Mutating an antibody Fv against a Sphingobacterium ferredoxin

The target was a ferredoxin from Sphingobacterium, possibly a single domain of it. All structures and binding outcomes here came from a model, and none was measured.

Target sequence: MILNANKLVAMKVRQVLIFKSSVKTKDKKNFLMQLVKTHLPQVQDATVDLDDEDAIFRFETEECCVDYLTNFLRSYGIQVDFLDRFVVA

Starting Fv: VH: QVQLVQSGAEVKKPGSSVKVSCKASGDISSVGPISWVRQAPGQGLEWMGGIVPMFGIPNYAPKFQDTVTITADKSTNTVYMEMRSLRSEDTAVYYCASLYQTDDDSIGLGPWGQGTLVTVSS VL: QSALTQPASVSGSPGQSITISCTGTSSDVEDLDLVSWYQQHPGKAPKLMIFDVSKRPSGVSNRFSGSKSGNTASLTISGLQVEDEADYYCSSLIIKSISWVFGGGTKLTVL

Modelled complex:
Amino acid sequence: MILNANKLVAMKVRQVLIFKSSVKTKDKKNFLMQLVKTHLPQVQDATVDLDDEDAIFRFETEECCVDYLTNFLRSYGIQVDFLDRFVVA
Amino acid sequence: QVQLVQSGAEVKKPGSSVKVSCKASGDISSVGPISWVRQAPGQGLEWMGGIVPMFGIPNYAPKFQDTVTITADKSTNTVYMEMRSLRSEDTAVYYCASLYQTDDDSIGLGPWGQGTLVTVSS
Amino acid sequence: QSALTQPASVSGSPGQSITISCTGTSSDVEDLDLVSWYQQHPGKAPKLMIFDVSKRPSGVSNRFSGSKSGNTASLTISGLQVEDEADYYCSSLIIKSISWVFGGGTKLTVL
Repeated sequence: MILNANKLVAMKVRQVLIFKSSVKTKDKKNFLMQLVKTHLPQVQDATVDLDDEDAIFRFETEECCVDYLTNFLRSYGIQVDFLDRFVVA
Repeated sequence: QVQLVQSGAEVKKPGSSVKVSCKASGDISSVGPISWVRQAPGQGLEWMGGIVPMFGIPNYAPKFQDTVTITADKSTNTVYMEMRSLRSEDTAVYYCASLYQTDDDSIGLGPWGQGTLVTVSS
Repeated sequence: QSALTQPASVSGSPGQSITISCTGTSSDVEDLDLVSWYQQHPGKAPKLMIFDVSKRPSGVSNRFSGSKSGNTASLTISGLQVEDEADYYCSSLIIKSISWVFGGGTKLTVL
């Protein structure tokens, strides 16, 4: 484990990020997925659970600034709130 | 809701360019995409493109891809639309509009600026 | 060559209900995703009346309602009033290109 936060990028640590989202419909899910595809290449294997009360949005990444992603999606009218992250590989 | 105030009317000759401004009353970095929509006399609304001011990411309708440049200046809370190689059929009122903001998600255009008449005549 | 088709005009009398249709005419707008409706009085900027198919912005009368069935979205104005006389435009977000398309507009006359 890298103890220096400034050196974490060199490790290529794969993570799962979990967000609460305001995405309540199939149309808005499709829009979110298109925004990810078009503008957020660091986001992989993204899903939204429309059956969950919190519409959980989760994805895998090796690098993601939570504040950047949150502000980016909010600029398109999609509210997400960071819940947790997990190292997987 | 943010208020959008546009620059004044312009009269241009064919082949020239025009740059229309759209100034926001608040911090433009906290609003969603600013769109440009035009309306020729007696005609309908036509979406030209937009920009996300915080990130400077423009997007254009294919028809305007080669002639329109949309930019944002966060320090002045202003978005610009520049159209080059003007033709007489580019005579229109040009509107800016922001993404409608609520506590929940929203995908719609408003508020709108007051519009800027651009007249292209020889 | 609008991807959205609206009737050119509709009319009604005060107190009646009227409906304006908006139909997708290309594969890019087949499902009419994220439909919005705009009212425009002469010489004025458009005003958002309905977003996300059926939601009303704050300050818009509940006389205005939106719906979608298949490839057609509808704006319904109940209890028609003289001030409702205006041009009405539908719009859809084309998700694949993150862009908007407008219908040709409908002139509503209140007689």

Residues are numbered sequentially along each chain, not by an antibody scheme.

In the starting design, heavy-chain P33, V52 and L99 lay against target Y76, while heavy-chain F55 covered target Y68, N71 and F72. Light-chain L34, L93 and I95 gathered around target F31, and light-chain I98 rested on the same helix at Q34, L35 and T38. Salt bridges joined light-chain D52 to target K28 and light-chain K68 to target D27. Each step was made on, and compared with, the best design so far.

Step 1. Heavy-chain I57->L altered a CDR-H2 residue that only grazed target H39 and F72. The mutation was predicted to be neutral and was not kept. Leucine grazed the same residues, as might be expected of a similar side chain at the rim.

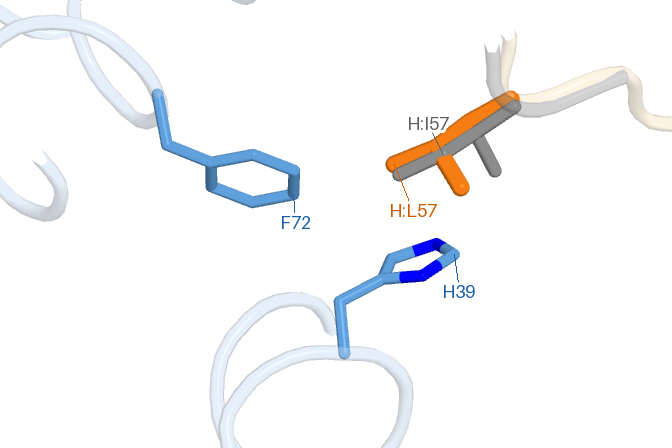
Heavy-chain I57->L near target H39 and F72, with the old side chain gray, the new one orange and target residues blue. In every panel, a dashed line is a polar contact in that particular model; the discussion ignores those that don't recur across predictions.

Step 2. Light-chain D52->Y replaced the CDR-L2 aspartate that formed a salt bridge with target K28. The calculation disfavored it, and D52 stayed. The model could not place this variant reliably, so its contacts are unknown, but removing the lysine's charge partner is a plausible cause.

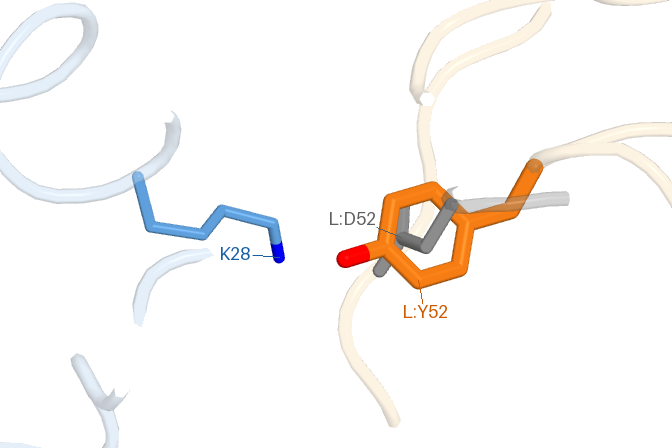
Light-chain D52->Y beside target K28.

Step 3. Heavy-chain T102->Y enlarged a CDR-H3 residue that had no consistent contact with the target. Binding was expected to be about the same, and threonine was retained. The tyrosine found no partner either, so its ring probably had nothing to add.

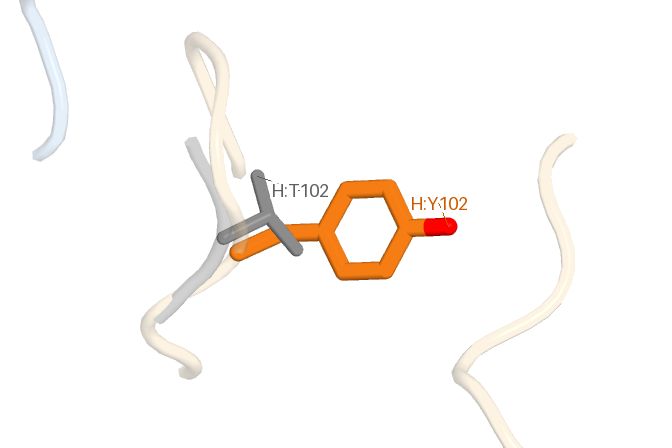
Heavy-chain T102->Y, with no target residue near enough to draw.

Step 4. Heavy-chain I57->E put a charge where isoleucine brushed target H39 and F72. This was predicted to be neutral and was set aside. Glutamate made no lasting contact. Elsewhere, light-chain D31 gained a salt bridge to target K26 and heavy-chain F55 lost touch with target N71, among small shifts that may have balanced out.

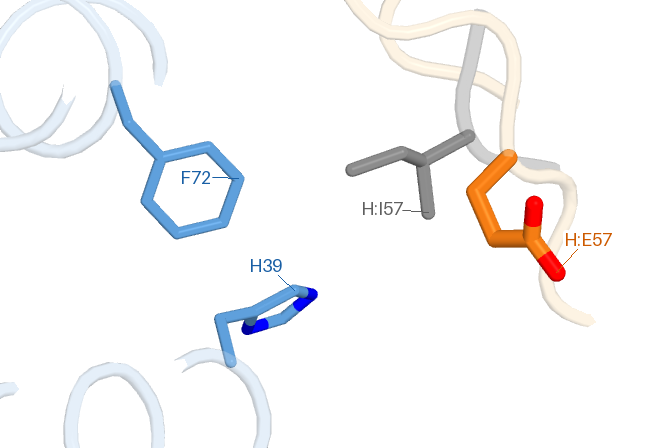
Heavy-chain I57->E near target H39 and F72.

Step 5. Heavy-chain D104->G removed a CDR-H3 side chain that did not engage the target. The calculation favored it, making this the best design so far. The glycine backbone hydrogen-bonded to target Q79, and light-chain D31 gained a salt bridge to target K26 and a backbone hydrogen bond to target D27. Glycine's flexibility may have let the loop settle closer.

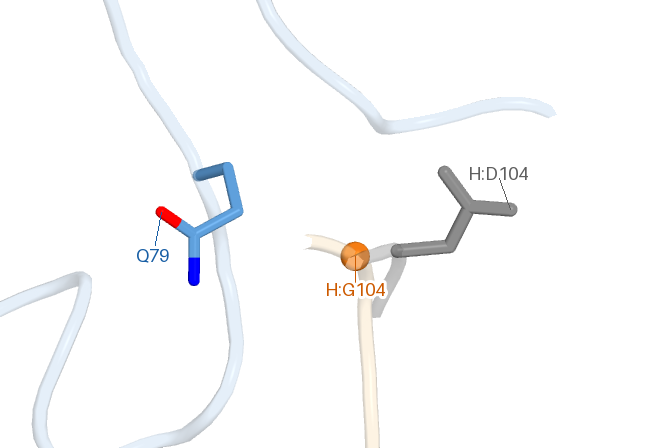
Heavy-chain D104->G beside target Q79.

Step 6. Light-chain D31->N, L34->E and L93->W were made together. D31 had paired with target K26 and D27, L34 had leaned on target D27 and K28, and L93 on target F31. By the model, the variant was far less likely to bind, and it was dropped. No dependable pose emerged. A lost salt bridge, a new acid near target D27 or crowding at target F31 could each have contributed.

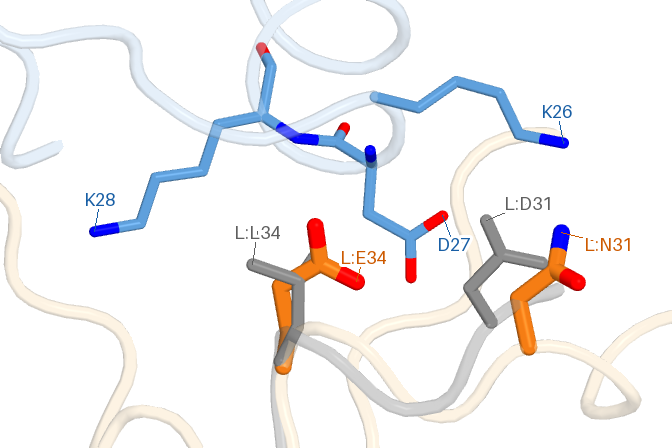
Light-chain D31->N and L34->E near target K26, D27 and K28, with the variant laid onto the earlier design's pose.

Step 7. Heavy-chain I57->T shortened the side chain skimming target H39 and F72 and added a hydroxyl. It was expected to hurt and was not adopted. Threonine held no stable contact, but neither had the neutral glutamate, so the contacts do not explain the result.

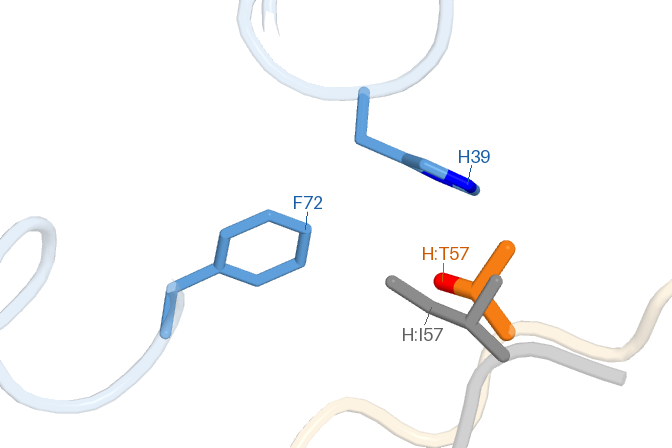
Heavy-chain I57->T near target H39 and F72.

Step 8. Light-chain D33->R reversed a CDR-L1 charge. The aspartate had lain against target T25 and D27, making a backbone hydrogen bond to D27 despite their like charges. The mutation was predicted to be deleterious, and D33 remained. Arginine did form a salt bridge with target D27, but the backbone bond vanished, as did the links from light-chain D31 to target K26 and heavy-chain D105 to target S22. One attractive pair apparently could not repay a disturbed network.

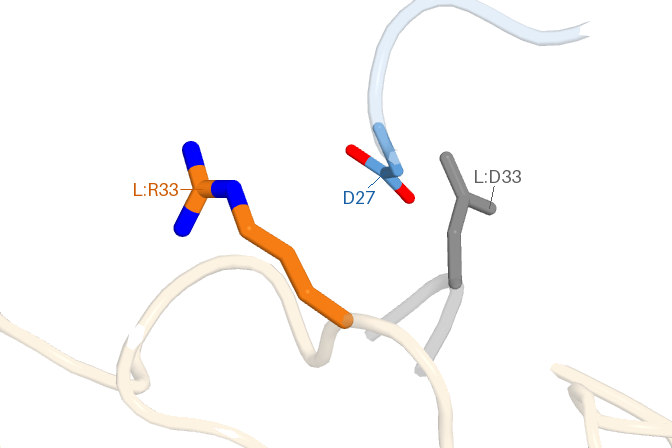
Light-chain D33->R beside target D27, with the old binder laid onto the new pose.

Step 9. Heavy-chain P33->L replaced the CDR-H1 proline resting on target Y76. It was strongly favored by the calculation and became the best design so far. L33 formed a backbone-to-backbone hydrogen bond with target S75, heavy-chain V52 reached S75 too, and heavy-chain N59 hydrogen-bonded to target Y76. Proline has no backbone NH to donate, so the gain may have come more from the main chain than from leucine's side chain.

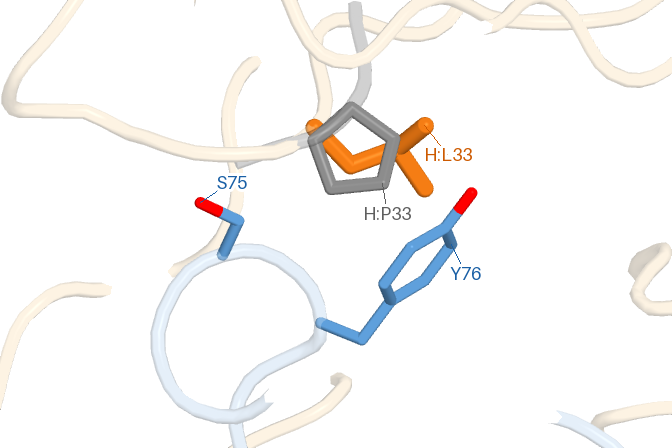
Heavy-chain P33->L beside target S75 and Y76.

Step 10. Heavy-chain M54->R, I57->T and P58->T reworked CDR-H2. M54 had touched target N71, I57 now sat against target H39 and F72, and P58 had no regular contact. The set was predicted to be beneficial, and all three were carried forward. R54 stayed on target N71, T57 touched target H39 and hydrogen-bonded to target Y76, and T58 brushed H39. Heavy-chain F55 also reached target S75. No single mutation can take the credit, although the contrast with step 7 suggests that threonine's effect at 57 depended on its surroundings.

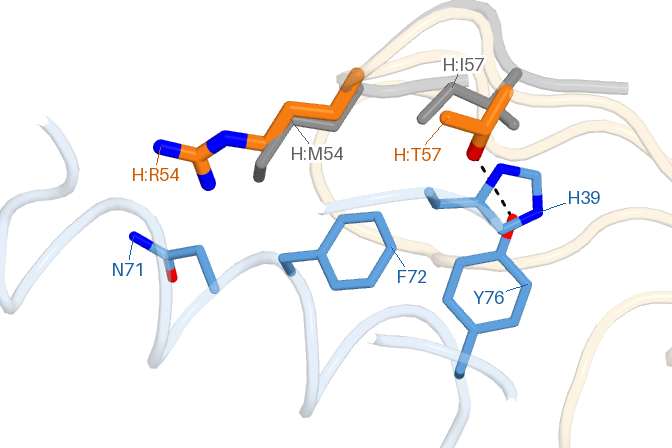
Heavy-chain I57->T and M54->R with target H39, N71, F72 and Y76.

Step 11. Heavy-chain T58->I changed a residue in glancing contact with target H39. The model expected little difference, and T58 was kept. Isoleucine made the same faint contact, suggesting a tolerant position, although heavy-chain N59 lost its hydrogen bond to target Y76.

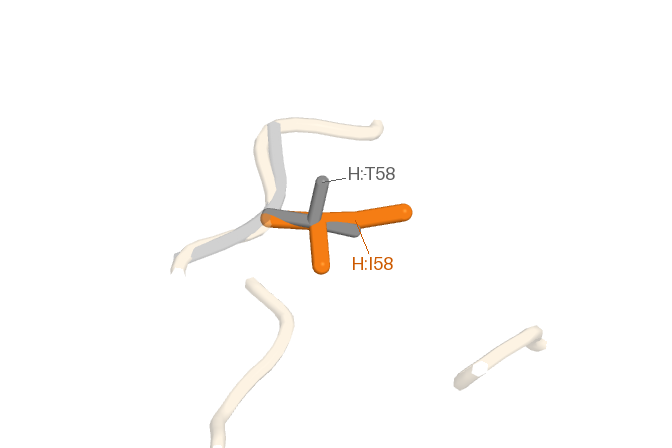
Heavy-chain T58->I, with no target residue near enough to draw.

Step 12. Heavy-chain G32->T was combined with light-chain V29->L and E30->T. G32 had grazed target S75 and V29 target D27, while E30 lay near the like-charged target D27 and hydrogen-bonded to target N30. The combination was predicted to be neutral and was left behind. T32 settled against target S75, L29 lost contact, and T30 hydrogen-bonded to target D27, while light-chain D31 lost its backbone bond there. Gains and losses may have cancelled.

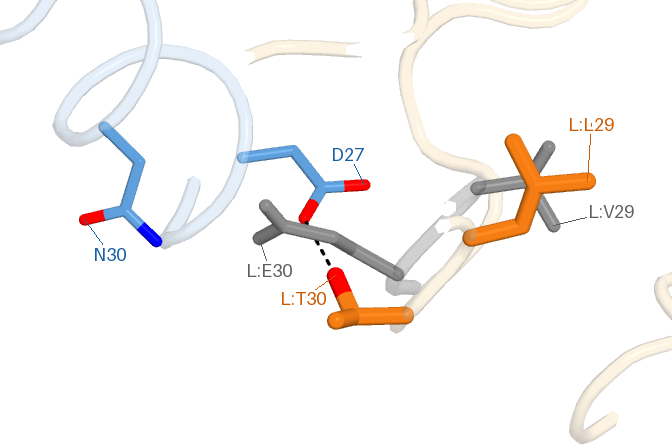
Light-chain E30->T and V29->L near target D27 and N30.

Step 13. Heavy-chain G32->S and D105->Q accompanied light-chain K55->L. G32 had grazed target S75, and K55 had sat near the like-charged target K28. D105 had formed a salt bridge with target K28 and hydrogen bonds to target S22 and the Q79 backbone. The variant was expected to hurt binding badly and was discarded. S32 touched target F72, L55 touched nothing consistently, and Q105 merely lay against target G77. Losing the aspartate's polar network was a likely cause, though it was not isolated.

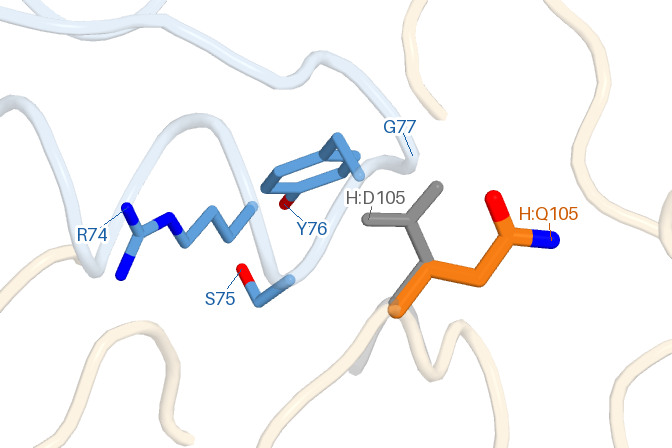
Heavy-chain D105->Q with target R74, S75, Y76 and G77, the old binder laid onto the new pose.

Step 14. Heavy-chain N59->L replaced a CDR-H2 amide that hydrogen-bonded to target H39 and Y76. By the model, binding became less likely, so N59 stayed. Leucine pressed against target Y76, but its side chain cannot hydrogen-bond, and nonpolar contact seemed a poor substitute.

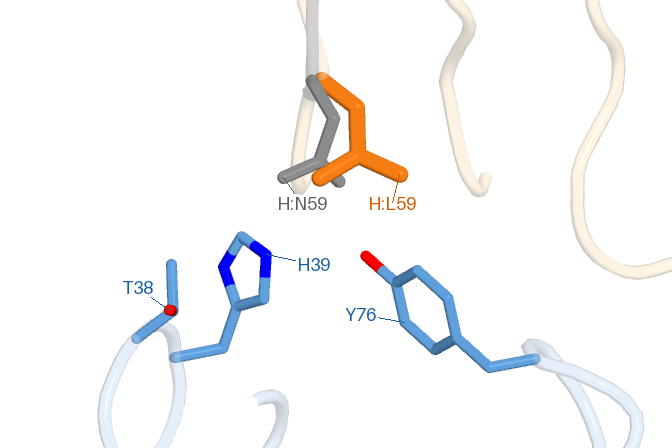
Heavy-chain N59->L near target T38, H39 and Y76.

Step 15. Heavy-chain G32->L added bulk where glycine had only brushed target S75. The calculation neither favored nor disfavored it, and glycine remained. Leucine fitted against target S75, but covering a small polar residue probably offered little.

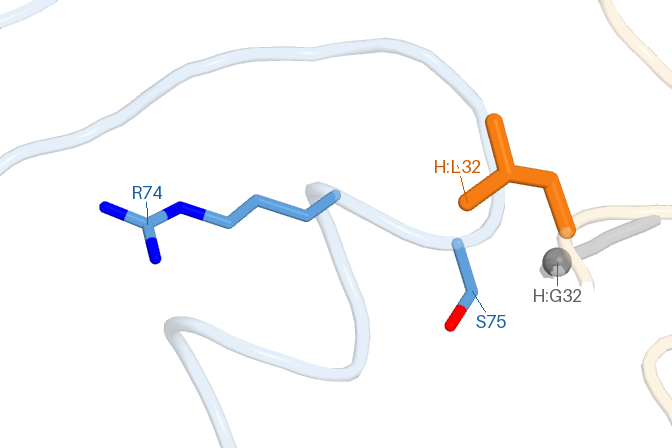
Heavy-chain G32->L near target R74 and S75.

Step 16. Heavy-chain V52->M and D103->L were joined by light-chain D33->S. V52 had rested on target S75 and Y76, D103 had grazed target Q79, and D33 had engaged target T25 and D27. The set was predicted to be strongly deleterious and was rejected. M52 extended to target F72, L103 made no consistent contact, and S33 scarcely reached target D27. Heavy-chain T57 also lost its hydrogen bond to target Y76. Crowding by methionine or a loosened CDR-L1 might have been responsible.

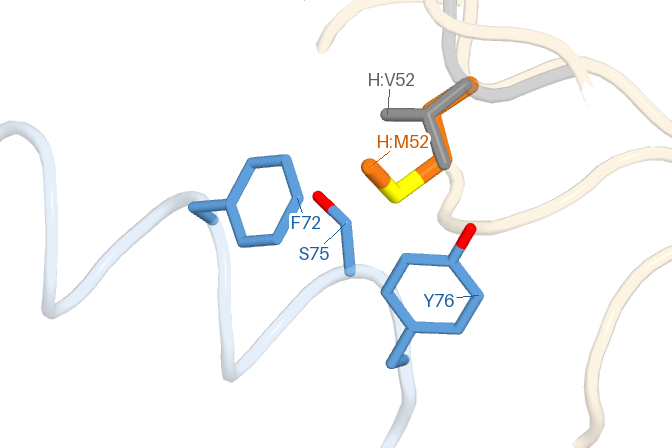
Heavy-chain V52->M with target F72, S75 and Y76.

The best design overall came from step 10 and carried heavy-chain P33->L, M54->R, I57->T, P58->T and D104->G. The calculation favored it far above the start and modelled its interface with confidence.

Final Fv: VH: QVQLVQSGAEVKKPGSSVKVSCKASGDISSVGLISWVRQAPGQGLEWMGGIVPRFGTTNYAPKFQDTVTITADKSTNTVYMEMRSLRSEDTAVYYCASLYQTDGDSIGLGPWGQGTLVTVSS VL: QSALTQPASVSGSPGQSITISCTGTSSDVEDLDLVSWYQQHPGKAPKLMIFDVSKRPSGVSNRFSGSKSGNTASLTISGLQVEDEADYYCSSLIIKSISWVFGGGTKLTVL

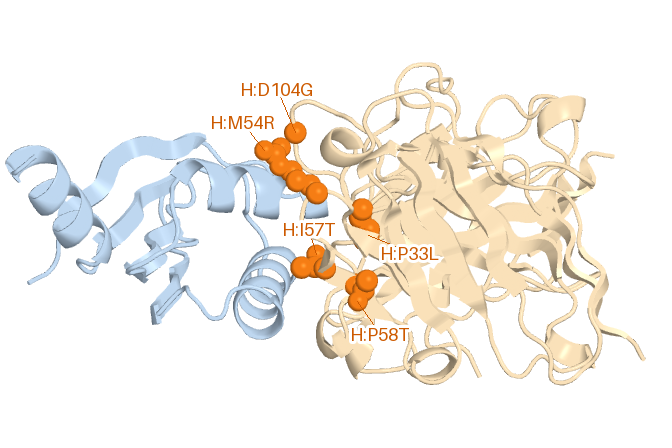
The final complex, with the target pale blue, the binder pale orange and the side chains that differ from the start as orange spheres.

Around target S75, Y76 and H39, the predictions favored hydrogen bonds beside nonpolar contact: a non-proline backbone at heavy-chain 33, asparagine at heavy-chain 59 and, within the reworked CDR-H2, threonine at heavy-chain 57. They also favored glycine at heavy-chain 104, near target Q79. Hydrophobic heavy-chain V52, F55 and L99 covered the target's Y68 to Y76 helix, and light-chain L93, I95 and I98 covered its F31 to T38 stretch, although none was tested alone.

Around target K26, D27 and K28, the predictions favored keeping the aspartates at light-chain 52 and 33 and, on evidence from combined mutations only, at light-chain 31 and heavy-chain 105. They argued against trading hydrogen bonds or salt bridges for bulk, or reversing a charge simply because it looked repulsive. Larger side chains at peripheral heavy-chain 32, 58 and 102 brought no predicted gain.